# Mutating a nanobody against ribosomal protein bS6

The target is small ribosomal subunit protein bS6 from Bacillota.

Target sequence: MNDYETMLVFRPDIEDEKREALIERLKSVIGEGSQFSVDNWGLRKLAYEINDYPEGYYSLIEFKSEPDVIKEITRVCRISDILLRYMTIAKEN

Starting nanobody, numbered sequentially along the chain: QLQLVESGGGLVQAGGSMRLSCAASRNISTTTMGWHRQAPGKQRELVAKIFAELTLYADSVKGRFTISRDNTKNTVYLQMNSLKVEDTAVYYCAAPRFLGKETYWGQGTQVTVSS

Predicted structure:
């Protein structure tokens, strides 16, 4: 069981409900009863455009999981068309 | 316990530059770090955050301030350029704790911008 943070950068034109739905899907992948939190940083200009988007909506999720769950988190993020970027860091405690 | 110590504040003329440092007592390479400030009679406000190489700035400082990190020294910096009188405040280093636990705060360093 390790501590992870994943930064999600959503397309700026995506409805709140769609962002929330993806976050709930990730929460279900991690598992019921897992420790999980969301810190929405909001809409921010990107240093460089991604797919012609000059902005992104940033959400930081924090969770505890087994390392093998990260493969599924990554797969879900990779196939999600509402994300411009994602990045996961294993925290050192 | 994580201890945070700010330094580098002082008096500076408007239009000038100043660099703040925040020394951490342990490894911060995977820690979200931030700078906040509190002007007299106002609420503490976020100035900048850093997560790995990703940075976020308050609109009031965007383009003038730069947050950075030196993981070999466990130190976070705030480079402040084109300073304005409105930037006068006590600046605090912050490390939000995992899963929403109470944030670690430094003691603050005073920045005073004179006209």
């Amino acid at each position: 069981m390790n501590d992870y943070e994943t930064m999600l950068v959503f397309r700026p034109d995506i409805e709140d409900e769609k962002r929330e739905a993806l976050i709930e899907r990730l929460k279900s992948v991690i598992g019921e009863g897992s420790q999980f939190s969301v810190d929405n940083w909001g809409l921010r200009k990107l240093a460089y455009e991604i797919n012609d988007y000059p902005e992104g909506y940033y959400s930081l999720i924090e969770f505890k999981s087994e390392p093998d769950v990260i493969k599924e988190i990554t797969r879900v993020c990779r196939i999600s068309d509402i994300l411009l970027r994602y990045m996961t860091i294993a925290k050192e405690n | 316990q994580l201890q945070l110590v700010e330094s580098g504040g002082g008096l500076v003329q408007a239009g000038g530059s100043m660099r703040l440092s925040c020394a951490a007592s342990r490894n911060i390479s995977t820690t979200t770090m931030g700078w906040h400030r509190q002007a007299p009679g106002k609420q503490r406000e976020l100035v900048a955050k850093i997560f790995a190489e990703l940075t976020l700035y308050a609109d009031s400082v965007k383009g003038r301030f730069t947050i950075s990190r030196d993981n070999t020294k466990n130190t976070v910096y705030l480079q402040m350029n084109s300073l304005k009188v409105e930037d006068t405040a006590v600046y605090y280093c912050a490390a939000p704790r995992f899963l929403g636990k109470e944030t670690y705060w430094g003691q603050g360093t005073q920045v005073t911008v004179s006209s």

All structures and outcomes here are computed rather than measured, so read every effect on binding as a prediction.

Mutant 1. What happens on changing the binder's Phe51 to Met, in CDR2? Prediction: The mutant is expected to be a weaker binder than the starting design, which remains the incumbent. The Phe51 ring lies against five residues on the target's strands: Glu5, Met7, Leu60, Met87 and Ile89. With methionine, the nanobody cannot be placed reliably on the target, so there are no new contacts to compare. A flexible chain may be a poor substitute for a flat ring on this largely hydrophobic patch.

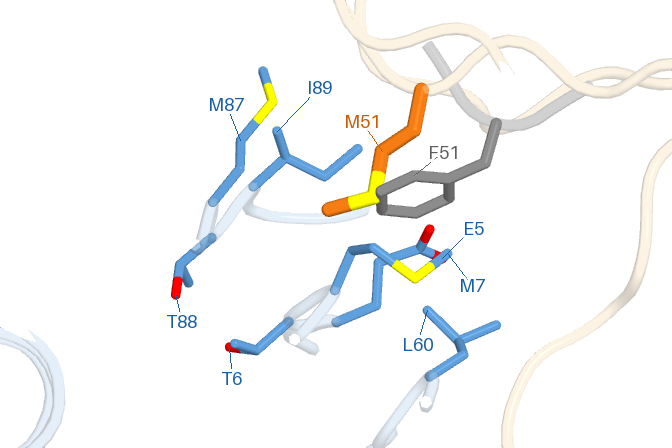
Phe51 to Met near target Glu5, Met7, Leu60, Met87 and Ile89, with the old side chain in gray, the new one in orange and the target's residues in blue. The close-ups each come from a single predicted structure, whose polar contacts are dashed; a bond that most other predictions lack is treated as absent in the text.

Mutant 2. How does the binder fare with Thr32 to Val in CDR1 and Tyr57 to Ser in CDR2? Prediction: It is superior by the score and becomes the incumbent, carrying both mutations forward. Thr32 rests against target Trp41, while valine, similar in shape but without the hydroxyl, lightly brushes Glu5, Trp41 and Leu60. Tyr57 has no consistent contact with the target, and serine only grazes its Arg44. Valine may suit the nonpolar surroundings, but such faint contacts explain little, and neither mutation can take the credit alone.

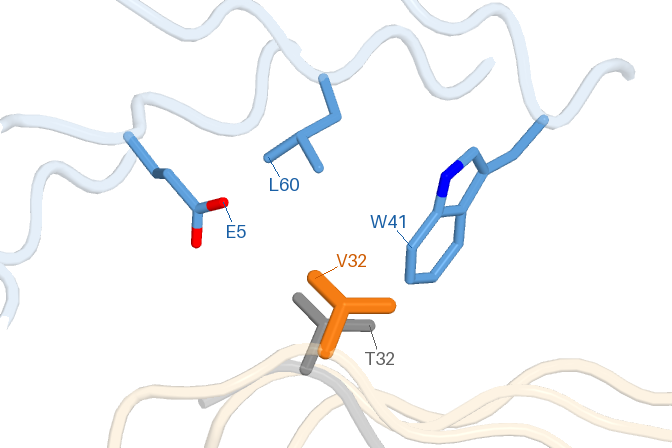
Thr32 to Val, with target Glu5, Trp41 and Leu60.

Mutant 3. What does Leu54 to Gln do in CDR2? Prediction: Modeled binding is reduced, and the incumbent keeps its leucine. Both side chains sit against target Met7 and Tyr58. Glutamine adds a hydrogen bond to Tyr58, and binder Thr55 gains a backbone hydrogen bond to target Arg44. One reading is that these bonds do not repay the cost of taking a polar amide out of water and setting it on a greasy surface.

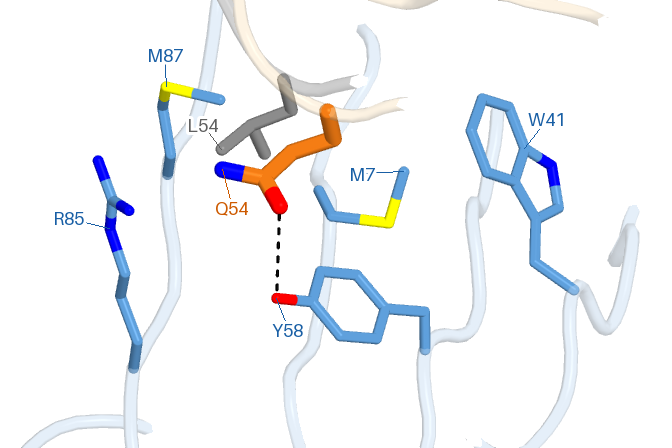
Leu54 to Gln, with target Met7, Trp41, Tyr58, Arg85 and Met87.

Mutant 4. What comes of pairing Phe51 to Tyr in CDR2 with Gly100 to Asn in CDR3? Prediction: The pair is about level with the incumbent by the score and is not kept. Tyr51 forms a hydrogen bond to target Glu5 but gives up phenylalanine's contacts with Met87 and Ile89. Gly100 skims target Glu62, and asparagine extends that light touch to Ser37 and Val38. Elsewhere in the binder, Leu54 and Thr55 gain contacts while Thr30 and Leu56 lose some. The gains and losses may simply cancel.

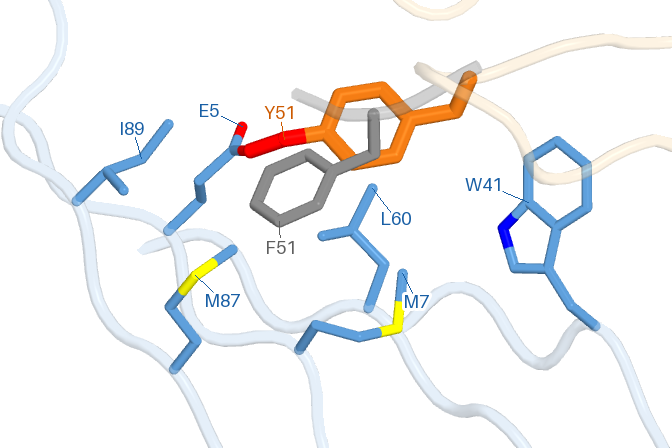
Phe51 to Tyr, with target Glu5, Met7, Trp41, Leu60, Met87 and Ile89.

Mutant 5. What about Thr31 to Asp in CDR1 together with Phe98 to Asn in CDR3? Prediction: This mutant is inferior by the score, so the incumbent stands. Phe98 spreads across target Asp3, Glu5, Glu62, Phe63, Lys64 and Lys91, whereas asparagine only just reaches Glu62. Position 31 loses its faint contact with target Lys91. Binder Thr30 also loses its hydrogen bonds to target Lys91 and Glu92, although Thr55 gains one to Arg44. The missing ring is a plausible cause, but the two mutations are not separated here.

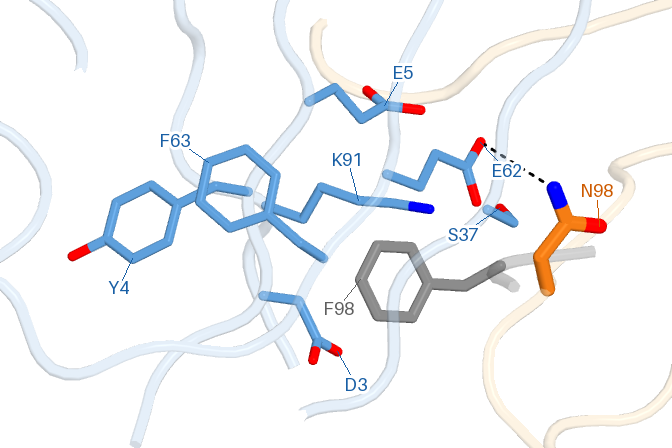
Phe98 to Asn, with target Asp3, Glu5, Glu62, Phe63 and Lys91.

Mutant 6. How do Thr30 to Val in CDR1 and Phe51 to Met in CDR2 fare together? Prediction: A much weaker binder is expected, and neither mutation is kept. In the incumbent, Thr30 leans on target Ile89 and hydrogen bonds with Lys91 and Glu92, while Phe51 covers the neighboring hydrophobic patch. The mutant yields no trustworthy arrangement of the complex. Methionine alone is already unfavorable in mutant 1, and removing the threonine hydroxyl may add to the damage.

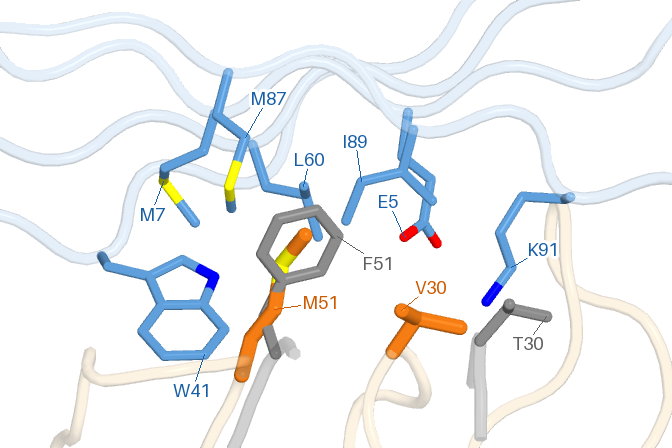
Thr30 to Val and Phe51 to Met, with target Met7, Trp41, Leu60, Met87, Ile89 and Lys91.

Mutant 7. What is the effect of Leu56 to Phe in CDR2? Prediction: Computed binding is essentially unchanged, and Leu56 stays. Leucine and phenylalanine both lie against target Trp41 and Arg44. The larger ring finds no additional partner, which suggests that extra bulk has little to offer at this spot.

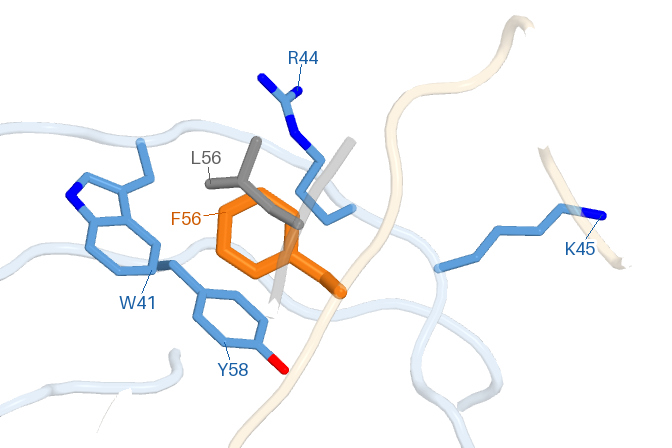
Leu56 to Phe, with target Trp41, Arg44, Lys45 and Tyr58.

Mutant 8. Where does Leu99 to Thr, in CDR3, leave the design? Prediction: By the score it is far inferior to the incumbent, and it is dropped. Leu99 nestles against target Gln35, Phe36, Glu62 and Lys64 and makes a backbone hydrogen bond to Glu62. With threonine, the binder's placement is too uncertain to read contacts from. A shorter, polar side chain that branches next to the backbone could both cover less surface and disturb that hydrogen bond.

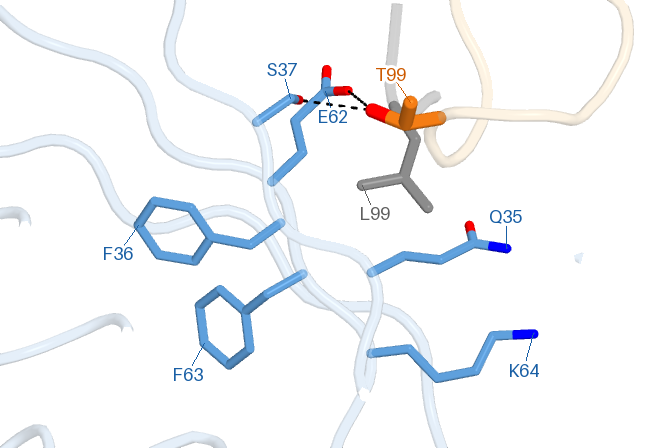
Leu99 to Thr, with target Gln35, Phe36, Glu62 and Lys64.

Mutant 9. What follows from Phe51 to Trp in CDR2? Prediction: The mutant is expected to be a stronger binder, and Trp51 joins Val32 and Ser57 in the incumbent. Tryptophan retains all of phenylalanine's contacts, with target Glu5, Met7, Trp41, Leu60, Met87 and Ile89, and adds a hydrogen bond to Glu5. Its indole offers a broad nonpolar face and an NH donor together. That may be its advantage over the tyrosine of mutant 4, which bonds to Glu5 but lets go of Met87 and Ile89.

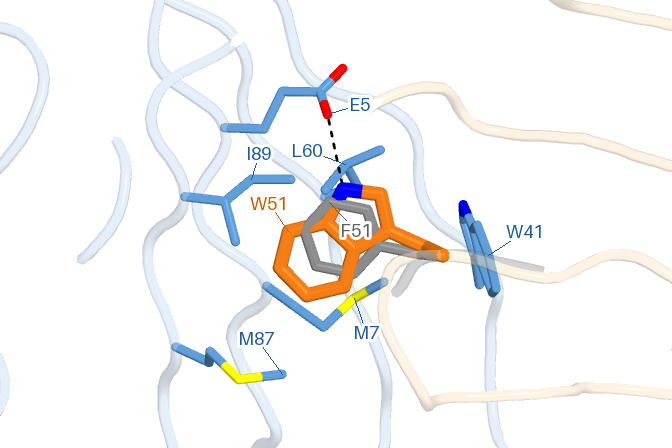
Phe51 to Trp, with target Glu5, Met7, Trp41, Leu60, Met87 and Ile89.

Mutant 10. How does the design respond to Leu54 to Phe in CDR2? Prediction: Modeled binding is improved, making this the new incumbent. Leucine contacts target Met7, Tyr58 and Met87, and phenylalanine keeps those while reaching Trp41 and Arg85. Nearby, binder Trp51 picks up target Thr6 and binder Glu53 forms a salt bridge with Arg85, though the hydrogen bond from binder Asn27 to target Glu92 is lost. Taken with the glutamine result, this suggests that the site's methionines and aromatic rings favor a large hydrophobic partner.

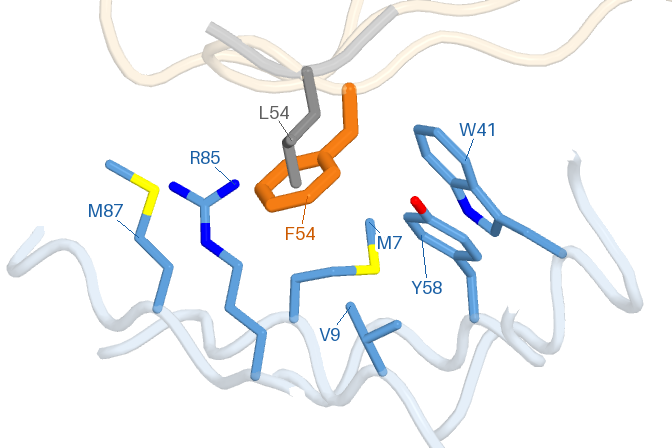
Leu54 to Phe, with target Met7, Val9, Trp41, Tyr58, Arg85 and Met87.

Mutant 11. What does Phe98 to Gly do in CDR3? Prediction: It gives a design that is inferior by the score, so Phe98 stays. Of the ring's wide footprint on the target, only a glancing contact with Glu62 remains. The backbone hydrogen bonds from binder Thr30 to target Lys91 and from binder Leu99 to target Glu62 disappear, and binder Lys101 comes close to the similarly charged target Lys64. The ring seems to help hold its neighbors in place as well as making contacts of its own.

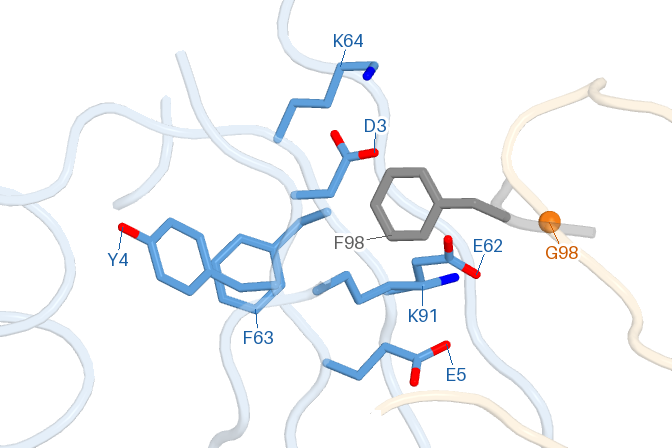
Phe98 to Gly, with target Asp3, Glu5, Glu62, Phe63, Lys64 and Lys91.

Mutant 12. What happens with Leu56 to Ala and Ser57 to Tyr, both in CDR2? Prediction: Expected binding is about the same, and the incumbent is retained. Alanine still meets target Trp41 and Arg44, and tyrosine, like serine, only grazes Arg44. Binder Phe54 loses its contact with Trp41, and binder Lys62 approaches the positive charge of Arg44. Both positions appear tolerant. Since tyrosine returns without evident cost, Val32 may matter more in mutant 2, though the accompanying alanine leaves that uncertain.

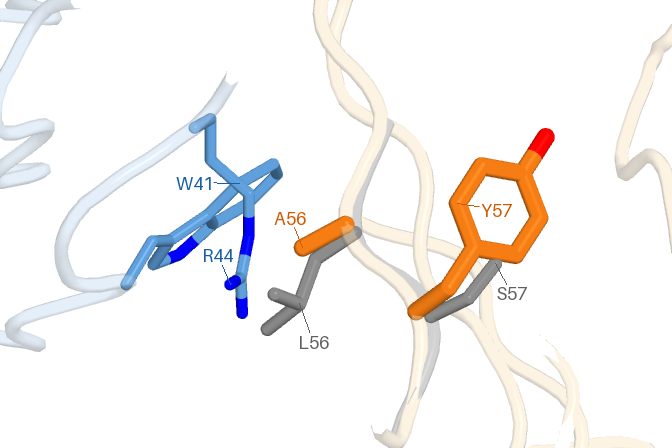
Leu56 to Ala and Ser57 to Tyr, with target Trp41 and Arg44.

Mutant 13. What is the result of Trp51 to Pro in CDR2? Prediction: Computed binding is sharply reduced, and the incumbent keeps Trp51. Tryptophan covers the hydrophobic patch around target Met7 and bonds to Glu5, whereas the proline mutant has no dependable modeled position on the target. Proline lacks both the aromatic face and the hydrogen bond donor, and its constrained backbone may also distort CDR2.

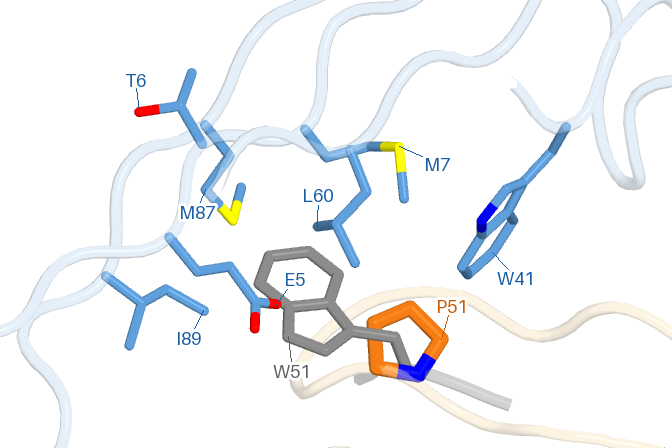
Trp51 to Pro, with target Glu5, Thr6, Met7, Trp41, Leu60, Met87 and Ile89.

Mutant 14. How does Phe98 to Ile fare in CDR3? Prediction: This is expected to be a much weaker binder, and it is set aside. Isoleucine keeps only Glu62 of the ring's target partners, and binder Leu99 loses its contact with target Lys64. Hydrophobicity alone appears insufficient without the ring's reach and flat shape. The contacts do not explain why isoleucine costs more than glycine.

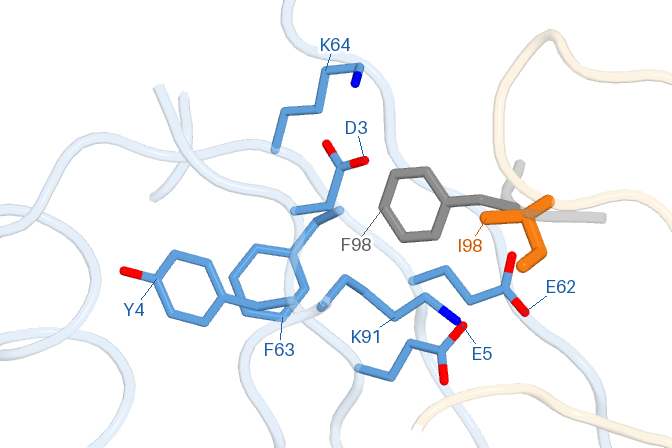
Phe98 to Ile, with target Asp3, Glu5, Glu62, Phe63, Lys64 and Lys91.

Mutant 15. What comes of Ser57 to Gln in CDR2? Prediction: Mutant and incumbent are roughly tied by the score, so serine remains. A light touch on target Arg44 becomes a backbone hydrogen bond to the same residue. The bond brings no evident benefit, perhaps because it merely replaces one with water at the edge of the interface.

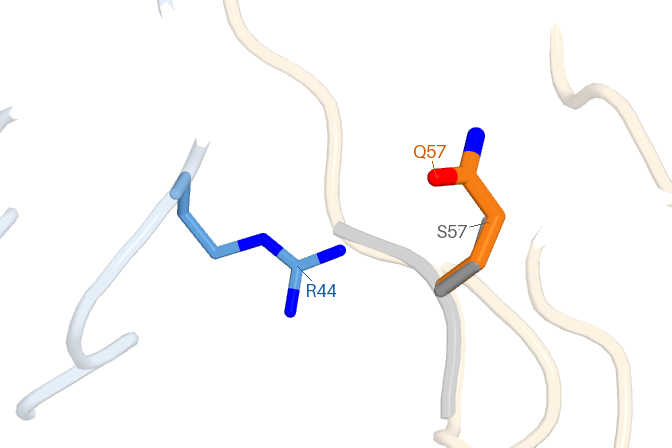
Ser57 to Gln, with target Arg44.

Mutant 16. What about Thr31 to Ser in CDR1? Prediction: Modeled binding is effectively unchanged, and the mutation is not carried forward. Either residue makes only slight contact with target Lys91. Serine keeps the hydroxyl and sheds a methyl group that apparently does little at the interface.

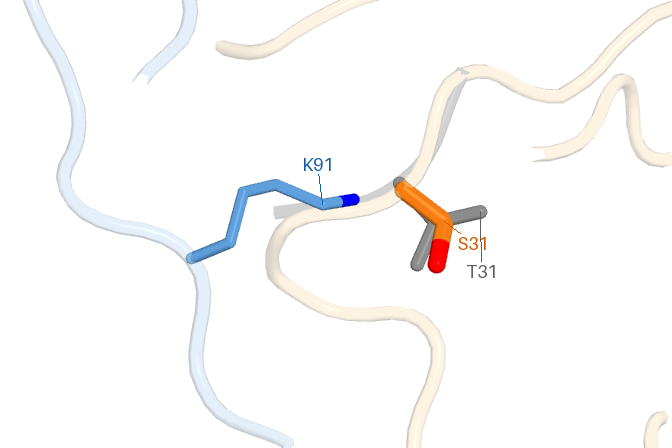
Thr31 to Ser, with target Lys91.

Mutant 17. Where does Phe98 to Leu, in CDR3, leave the design? Prediction: A weaker binder is expected, and the incumbent holds. Like isoleucine, leucine rests on target Glu62 but no longer lies against Asp3, Glu5, Phe63, Lys64 or Lys91. Most of those residues are charged, yet their side chains have carbon stems, which a flat ring may span better than a branched chain can.

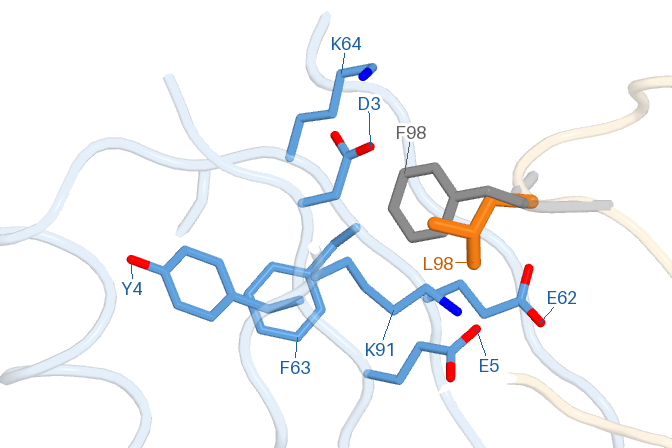
Phe98 to Leu, with target Asp3, Glu5, Glu62, Phe63, Lys64 and Lys91.

Mutant 18. What is the effect of Phe98 to Tyr in CDR3? Prediction: The mutant is far inferior by the score, and Phe98 is kept. Tyrosine still lies against target Asp3, Glu5, Glu62 and Lys91, and it adds hydrogen bonds to the backbone of Tyr4 and Phe63, but its packing with Phe63 and Lys64 is gone. The hydroxyl may shift the ring or be costly to bury, although the contacts alone do not account for so large a drop.

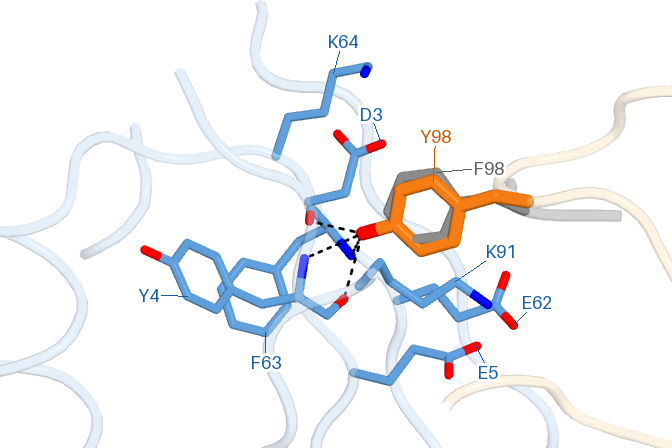
Phe98 to Tyr, with target Asp3, Tyr4, Glu5, Glu62, Phe63, Lys64 and Lys91.

The best design overall is mutant 10, which carries Thr32 to Val, Phe51 to Trp, Leu54 to Phe and Tyr57 to Ser. It is far superior to the starting design by the score, and its interface is predicted with moderate confidence.

Final sequence: QLQLVESGGGLVQAGGSMRLSCAASRNISTTVMGWHRQAPGKQRELVAKIWAEFTLSADSVKGRFTISRDNTKNTVYLQMNSLKVEDTAVYYCAAPRFLGKETYWGQGTQVTVSS

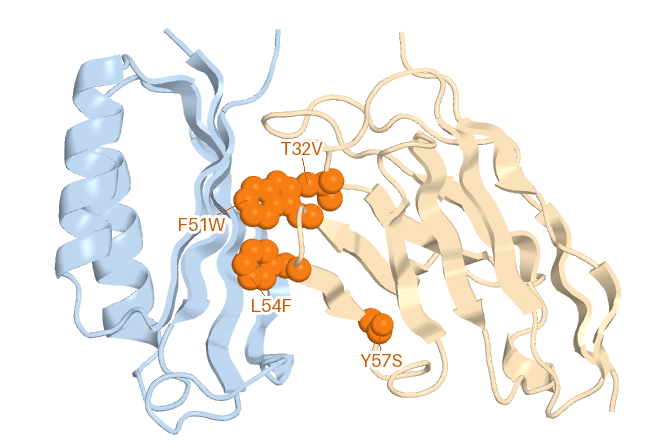
The whole final complex, with the target in pale blue, the binder in pale orange and the side chains that differ from the start as orange spheres.

What does bS6 want from a binder? The predictions favor large aromatic side chains from CDR2 on the hydrophobic face of the target's strands, around Met7, Trp41, Tyr58, Leu60, Met87 and Ile89. At binder position 51, tryptophan does best among the residues tried, covering that face while bonding to target Glu5, and methionine and proline are disfavored. At position 54, phenylalanine is preferred to leucine, and leucine to polar glutamine.

In CDR3, the predictions favor keeping Phe98 and Leu99 around target Glu62. Every mutant that replaces Phe98 fares worse, even with tyrosine, and threonine is a poor stand-in for Leu99. The final model also has binder Thr30 against target Ile89 and Lys91, and salt bridges from binder Lys49 and Glu53 to target Asp39 and Arg85 respectively, though no mutant isolates their contributions.

Binder positions 31, 56 and 57 appear to tolerate the substitutions tried without gaining from them. The main thing to avoid is giving up a well-fitted hydrophobic side chain at 51, 54, 98 or 99, even in exchange for a hydrogen bond. In these predictions, a new polar contact accompanies an improvement only where the nonpolar packing is also preserved or extended.